# Nanobody design against a Fagaceae RNase H type-1 domain-containing protein

Target sequence: MKQDIIYPPVKWTPPPKPVYKANFDAALFEHVGLAGLGVVLRDSGGNVIAALSEKIKLPQTVELAEALAARRAVIFAAELSIFKVMVEGDCLRVIQALNGQGSCLTMFGHVVEETRRLGSCLELCSFHHVKREGNKLAHSLARRAVLSANVDVWVEELPEDLDAVFQGDFAM

Starting nanobody (VHH), numbered sequentially like the target: EVQLVESGGGLVQAGESLRLSCAASGSISKYLMAGWYRQPPGKQREGVAAILKRGRTTYAESVKGRFAISKANAKNTVYLQMNSLRPEDTAVYYCKVLGIGEIYWGQGTQVTVSS

Here is the predicted structure of the unmutated complex.
């Protein structure tokens, strides 16, 4: 008989070789009329390939902000010539729309359709929902974006203030 | 602004090798990535290989194991070694360099692989 087991909180999981994983999130700063986009790309070992924090004008809805972050994730992978990517975010409605077929008639539908088109140019581009607990690094990058002039990009590194968040994806 | 000039293309037989070079007019060590794309006849431009700032490489599945990308930062040059060439590798090959908010492309070099 197994003892009572307290399962650890859900955490980020690496993609299978040879796929990369792009986590995305958006943060709203309504009081200053801005939003932040966060994207991080990691390999099958959990190593950071690149990360991005981008400040944008406040979108009309949280779903539109999340859709813009998803689009930025696909664009970022393509810019870095990463041809096989799992794109992962914690906004279920956006992920469901990205995985749908045909026209998307929501306020964020044009962004979803563009994102699908951009992803179709890659060898593999799939969209997955994850709980916030598995999206902490992308969230931190999105929140950090308010500090950016426009966009900050890191290659094979992270800003120092996010090291603890990154290590948290491995720790139990 | 960085100018990129490709060289090393040409006509070869299937199974042979070519080495492409991309000479940059400025330092490539500061850019996020350098890479190679190709445009086959009548098709859209597609990614071939990339090398990131610190040396990590990625490859399209169709070329993995046959092509190798490298760079020499001291020479501001990116290379693509193409082995075991096939007729489907026939394309114009373009060099790309990515900076923050910047994309630079070369003019292209033709590679033709006959059976």
């Amino acid at each position: 008989m197994k003892q009572d087991i307290i399962y650890p909180p859900v955490k980020w999981t690496p993609p299978p070789k040879p796929v990369y994983k792009a986590n995305f999130d958006a943060a709203l700063f309504e009081h200053v009329g801005l939003a932040g986009l966060g994207v991080v790309l990691r390999d099958s070992g959990g190593n950071v390939i690149a990360a991005l924090s981008e400040k944008i004008k406040l979108p009309q809805t949280v779903e539109l902000a999340e859709a813009l972050a998803a689009r930025r994730a696909v664009i970022f992978a393509a810019e870095l010539s990463i041809f096989k990517v799992m794109v992962e975010g914690d906004c279920l409605r956006v992920i469901q729309a990205l995985n749908g077929q045909g026209s998307c008639l929501t306020m964020f539908g044009h962004v979803v359709e563009e994102t699908r088109r951009l992803g179709s140019c890659l060898e593999l581009c799939s969209f997955h929902h994850v709980k916030r607990e598995g999206n902490k690094l992308a969230h931190s990058l999105a929140r950090r974006a308010v500090l950016s002039a426009n966009v900050d990009v890191w290659v094979e590194e992270l800003p120092e203030d996010l090291d603890a968040v990154f290590q948290g994806d491995f720790a139990m | 602004e960085v100018q990129l000039v490709e060289s090393g293309g040409g006509l070869v037989q299937a199974g042979e090798s070519l080495r492409l070079s991309c000479a940059a007019s400025g330092s490539i060590s500061k850019y996020l990535m350098a890479g190679w794309y190709r445009q086959p006849p009548g098709k859209q431009r597609e990614g071939v290989a990339a090398i990131l700032k610190r040396g990590r490489t990625t490859y399209a599945e169709s070329v993995k194991g046959r092509f190798a990308i490298s760079k020499a930062n001291a020479k501001n040059t990116v290379y693509l070694q193409m082995n075991s060439l096939r007729p489907e590798d026939t394309a114009v090959y373009y060099c790309k360099v990515l900076g923050i908010g910047e994309i630079y492309w070369g003019q292209g070099t033709q590679v033709t692989v006959s059976s």

All structures and binding outcomes here are computed, not measured in experiments.

## Candidate 1: K96R

K96R, in the binder's CDR3, is predicted to be tolerated, scoring about level with the starting design. Arginine keeps the positive charge and makes the same hydrogen bond as lysine, to the backbone of E79 in a target helix. Elsewhere, binder R56 loses its salt bridge to target E156. The starting design remains the parent, the best design so far, on which the next mutation is made.

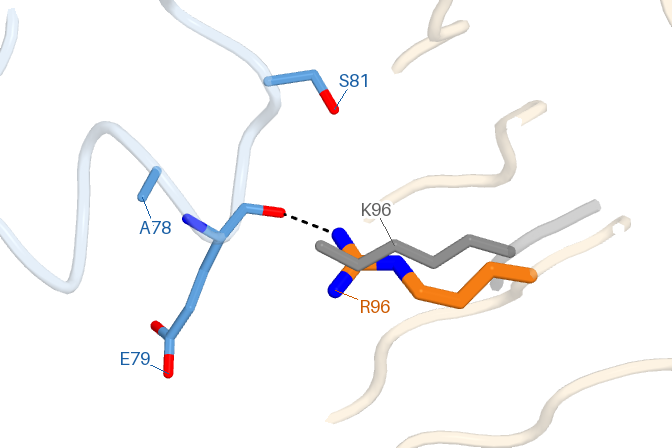
K96R is shown near target A78, E79 and S81, with the old side chain gray, the new one orange and target residues blue. Each close-up shows one of several predicted models, with close polar atoms joined by dashes; only those that persist from model to model count as bonds in the text.

## Candidate 2: L52V

With L52V in CDR2, the modelled interface deteriorates. The binder's leucine rests against E156 in a target loop, whereas the valine variant has no reliable docking position. Valine is shorter and branches closer to the backbone, so it may fail to fill the same space. The parent stays.

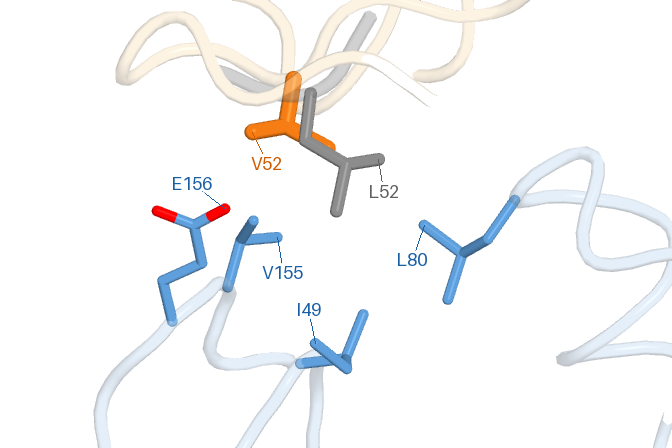
L52V is shown with target I49, L80, V155 and E156.

## Candidate 3: L52I

L52I scores far below the parent and is dropped. The prediction again fails to settle on a binding mode, leaving no clear counterpart to leucine's contact with target E156. Isoleucine matches leucine in size and hydrophobicity but shares valine's branching at the beta carbon, which suggests that shape matters at this position.

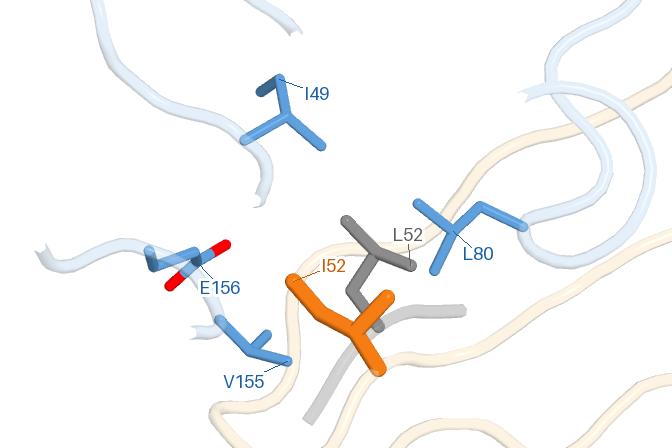
L52I is shown with target I49, L80, V155 and E156.

## Candidate 4: T58I

T58I, also in CDR2, comes out far ahead in the prediction and becomes the parent. Threonine donates a hydrogen bond to the backbone of target S81. Isoleucine gives that up and lies against the neighboring I82, so this loop appears to suit a nonpolar partner.

The rest of CDR2 adjusts. Binder L52 and K53 gain contact with target V155, and the G55 backbone forms a hydrogen bond to target E156. Binder R56 loses its contact with target I49 and its salt bridge to E156, while binder E61 loses a backbone hydrogen bond to target E123. The added hydrophobic packing plausibly outweighs these losses.

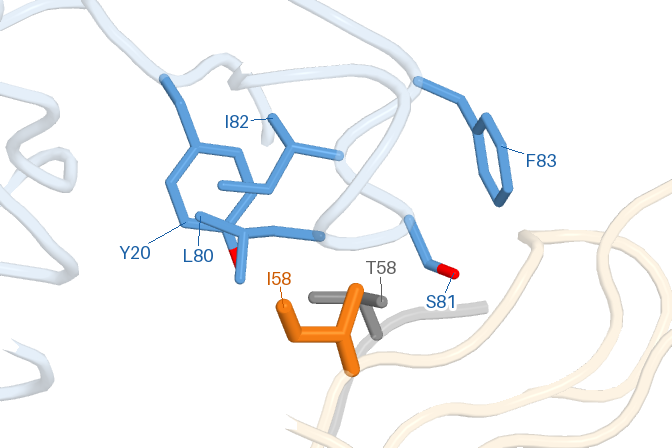
T58I is shown with target Y20, L80, S81, I82 and F83.

## Candidate 5: G55K, R56G, K96I

Combining G55K and R56G in CDR2 with K96I in CDR3 is predicted to be severely damaging, and the parent is kept. In the parent, the backbones of G55 and R56 hydrogen-bond to target E156, R56 forms a salt bridge with target D43, and K96 bonds to the backbone of target E79. The variant cannot be placed with confidence. It removes the side chains behind the last two interactions and replaces a glycine that may shape the loop, but these effects cannot be separated.

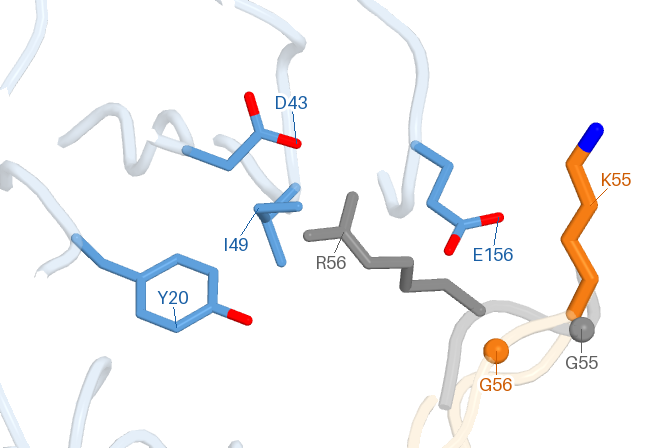
R56G and G55K are shown with target Y20, D43, I49 and E156.

## Candidate 6: A50N, R56V, L98K

A50N and R56V in CDR2, together with L98K in CDR3, leave the design far behind in the prediction, and none is retained. The parent's A50 only grazes target L80 and S81, its R56 pairs with D43, and its L98 sits against E79 and L80. No dependable complex emerges for the variant. Valine cannot form the salt bridge, and the other mutations bring polar groups near target L80, so any of them could contribute.

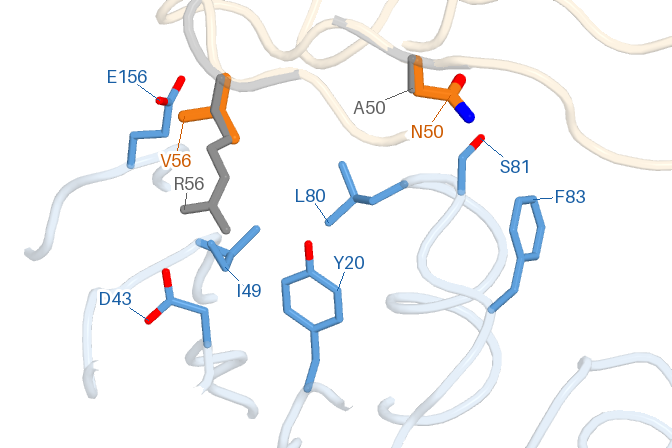
R56V and A50N are shown with target Y20, D43, I49, L80, S81, F83 and E156, with the variant overlaid on the parent's pose.

## Candidate 7: R56Q

The modelled interface deteriorates sharply with R56Q alone, so arginine stays. Binder R56 lies against target D43 and E156 and forms a salt bridge with D43. Glutamine is polar but shorter and uncharged, and with it the binder's position becomes uncertain. These acidic loop residues probably call for arginine's charge and reach.

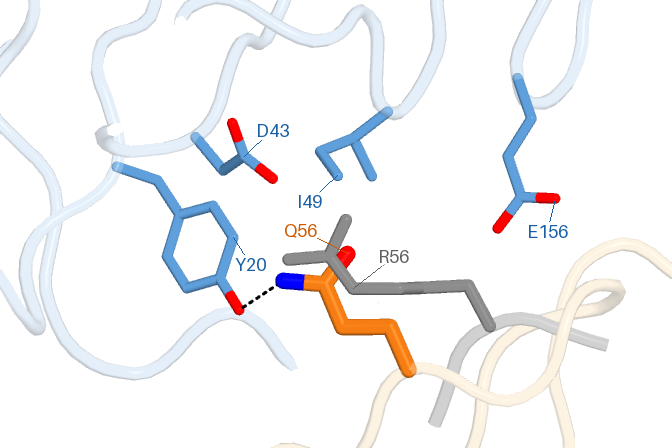
R56Q is shown with target Y20, D43, I49 and E156.

## Candidate 8: K96R

K96R, now made on the T58I parent, scores far below it and is set aside. The hydrogen bond to the backbone of target E79 survives, so the local contact does not explain the drop. The losses lie elsewhere: binder K53 leaves target V155, G55 loses its bond to E156, and I100 leaves V153. A mutation tolerated in the starting design can thus be costly in another background, perhaps by shifting how the binder sits.

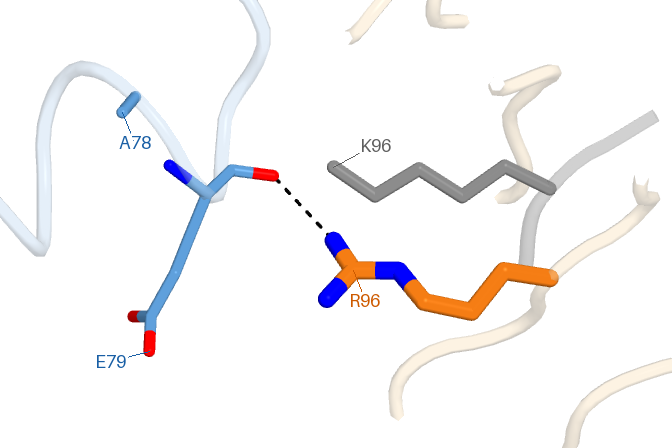
K96R is shown with target A78 and E79.

## Candidate 9: A50V, R56L, K96L

The set A50V, R56L and K96L is predicted to be highly damaging and is discarded. The parent's A50 lightly touches target L80 and S81, while R56 and K96 make polar bonds to D43 and the E79 backbone. The variant finds no convincing pose. Leucine can make neither side-chain bond, and the result is consistent with R56Q, although no single mutation can be blamed here.

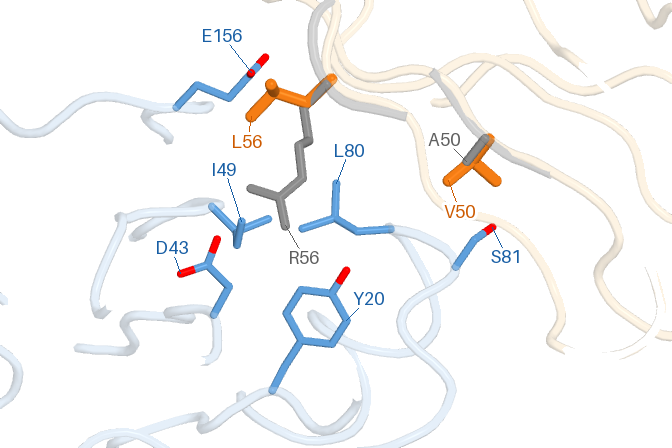
R56L and A50V are shown with target Y20, D43, I49, L80, S81 and E156, with the variant overlaid on the parent's pose.

## Candidate 10: G101L

G101L in CDR3 is tolerated in the prediction, with essentially no change. Glycine has no consistent contact with the target, and leucine just brushes V151 on a target strand. Meanwhile, binder G55 loses its backbone bond to target E156. There seems to be room for a larger side chain, but it brings no net gain here and the parent is unchanged.

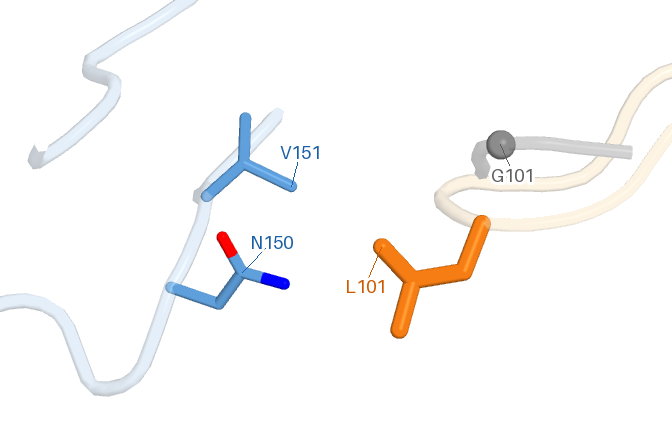
G101L is shown with target N150 and V151.

## Candidate 11: L32I, L52K, R54Q

With L32I in CDR1 and L52K and R54Q in CDR2, the candidate scores far below the parent and is not kept. All three original residues grip the target's C-terminal stretch: L32 covers V153 and V155, L52 meets V155 and E156, and R54 bonds to E156 through its backbone and forms a salt bridge with E157. The variant's placement is unresolved. Altered branching, a charge beside V155 and loss of the salt bridge are all possible causes.

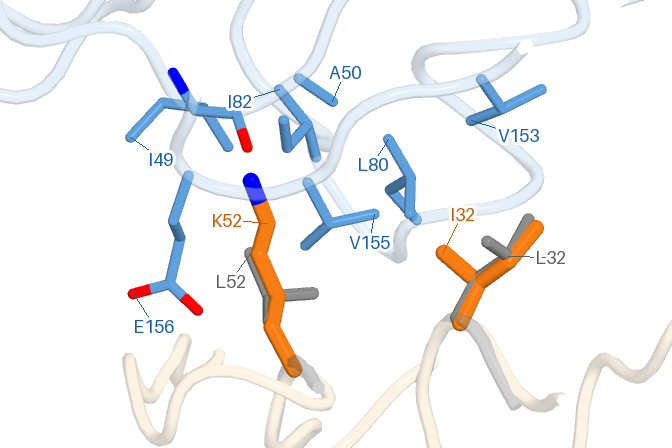
L52K and L32I are shown with target I49, A50, L80, I82, V153, V155 and E156, with the variant overlaid on the parent's pose.

## Candidate 12: L98K

L98K by itself comes out far behind in the prediction, so leucine stays. Binder L98 nestles against E79 and L80 on the target helix. Lysine might seem a good partner for E79, yet the variant yields no trustworthy pose, suggesting that the site needs leucine's nonpolar shape more than a complementary charge. This mutation alone could account for the outcome of candidate 6.

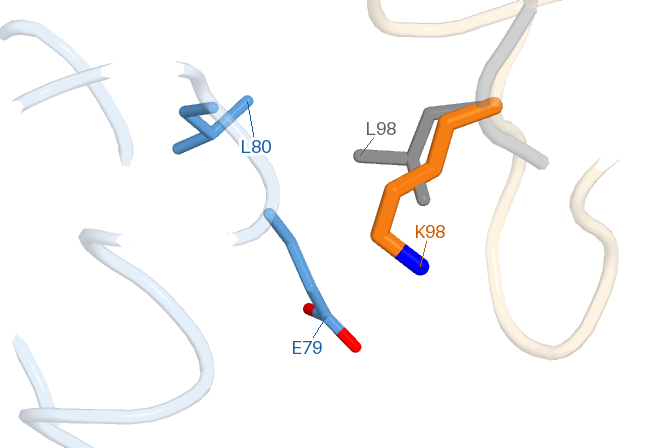
L98K is shown with target E79 and L80, with the variant overlaid on the parent's pose.

## Candidate 13: M33S, K96R, G101L

M33S in CDR1, combined with K96R and G101L, is predicted to be advantageous, and all three pass into the new parent. Methionine's packing against target L80 gives way to a faint contact between serine and E79. Binder R96 keeps the bond to the E79 backbone, and L101 grazes target V151.

These contacts do not explain the gain. On the same parent, K96R alone is predicted to be very damaging and G101L neutral. The smaller serine may make room for the arginine, but M33S is never tested alone, so the credit belongs to the combination.

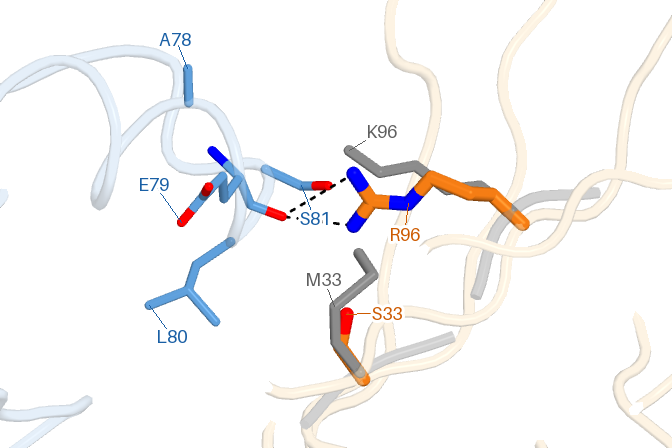
K96R and M33S are shown with target A78, E79, L80 and S81.

## Candidate 14: L98P

L98P causes a large deterioration of the modelled interface and is not carried forward. Proline still touches target E79, as leucine does, but contacts change elsewhere. Binder Y37 and I58 gain contact with target F83 and Y20, respectively, while Y37 loses its hydrogen bond to S81 and both L32 and K53 leave target V155. Proline's short, rigid ring may reshape CDR3 and tilt the binder away from that strand.

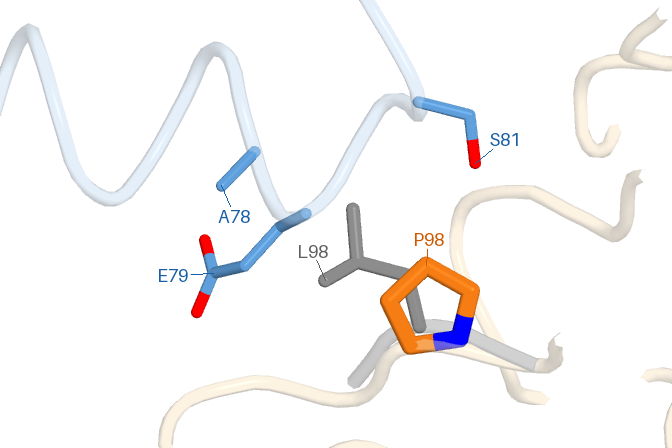
L98P is shown with target A78, E79 and S81, with the parent overlaid on the new pose.

## Candidate 15: I100H

I100H in CDR3 scores above the parent and replaces it. Isoleucine lies against target V153, whereas histidine makes only slight contact with V151. The benefit is probably indirect: binder L101 now reaches target F76, L98 gains L80, and I58 gains F83, although R54 loses a hydrogen bond to the backbone of target V155. Giving up one hydrophobic contact may let other side chains settle more closely.

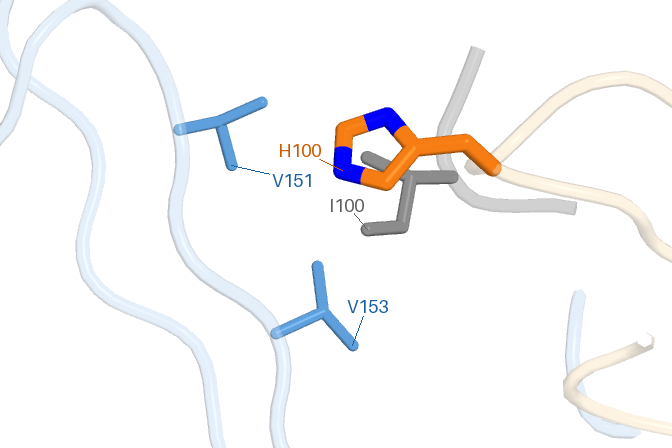
I100H is shown with target V151 and V153.

## Candidate 16: L101I

L101I is predicted to be strongly damaging, and the parent stands. Binder L101 spans target F76 on the helix and V151 and V153 on the strand. Isoleucine keeps only a marginal contact with V151, and closer packing of binder H100 against V151 does not compensate. As at binder position 52, branching near the backbone seems to fit poorly.

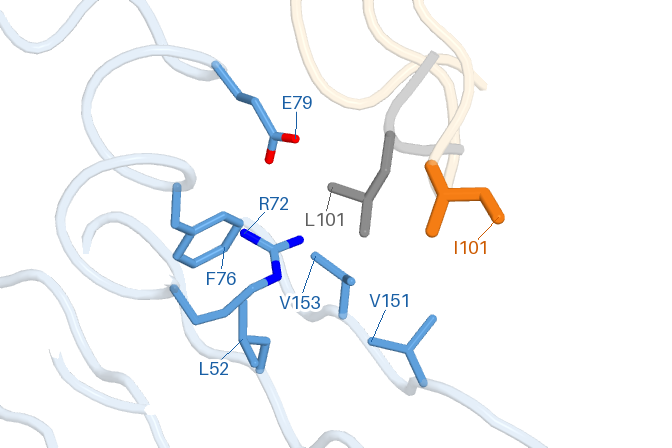
L101I is shown with target L52, R72, F76, E79, V151 and V153.

## Final design

Candidate 15 is the best overall, carrying M33S, T58I, K96R, I100H and G101L. It scores far above the starting design, and its interface is predicted with confidence.

Final sequence: EVQLVESGGGLVQAGESLRLSCAASGSISKYLSAGWYRQPPGKQREGVAAILKRGRTIYAESVKGRFAISKANAKNTVYLQMNSLRPEDTAVYYCRVLGHLEIYWGQGTQVTVSS

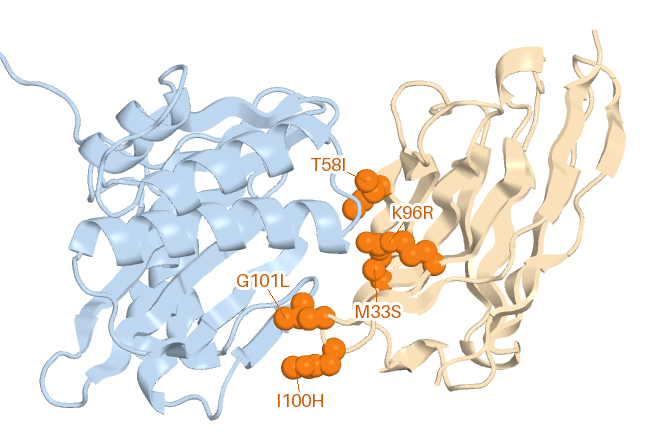
The final complex is shown with the target pale blue, the binder pale orange and side chains that differ from the start as orange spheres.

## What the target wants from a binder

The predictions favor well-fitted hydrophobic side chains. Binder L32 and L52 cover the target's V153–E156 stretch, L98 meets E79 and L80, and L101 bridges F76, V151 and V153. Binder I58, preferred over threonine, joins framework A60 against target F83.

They also favor positive charge facing the target's acidic loops, with binder R56 paired to D43 and R54 to E157, while the backbone of binder residues 54–56 bonds to E156. Binder R96 bonds to the backbone of target A78 and E79, though arginine here is part of a gain only alongside S33 and L101. In the framework, Y37 hydrogen-bonds to target S81 and E61 pairs with target K84. At binder position 100, histidine is preferred over isoleucine.

The predictions argue against valine or isoleucine at binder position 52, isoleucine at 101, lysine or proline at 98, and removing the arginine at 56. Even conservative mutations need checking in the background where they will be used.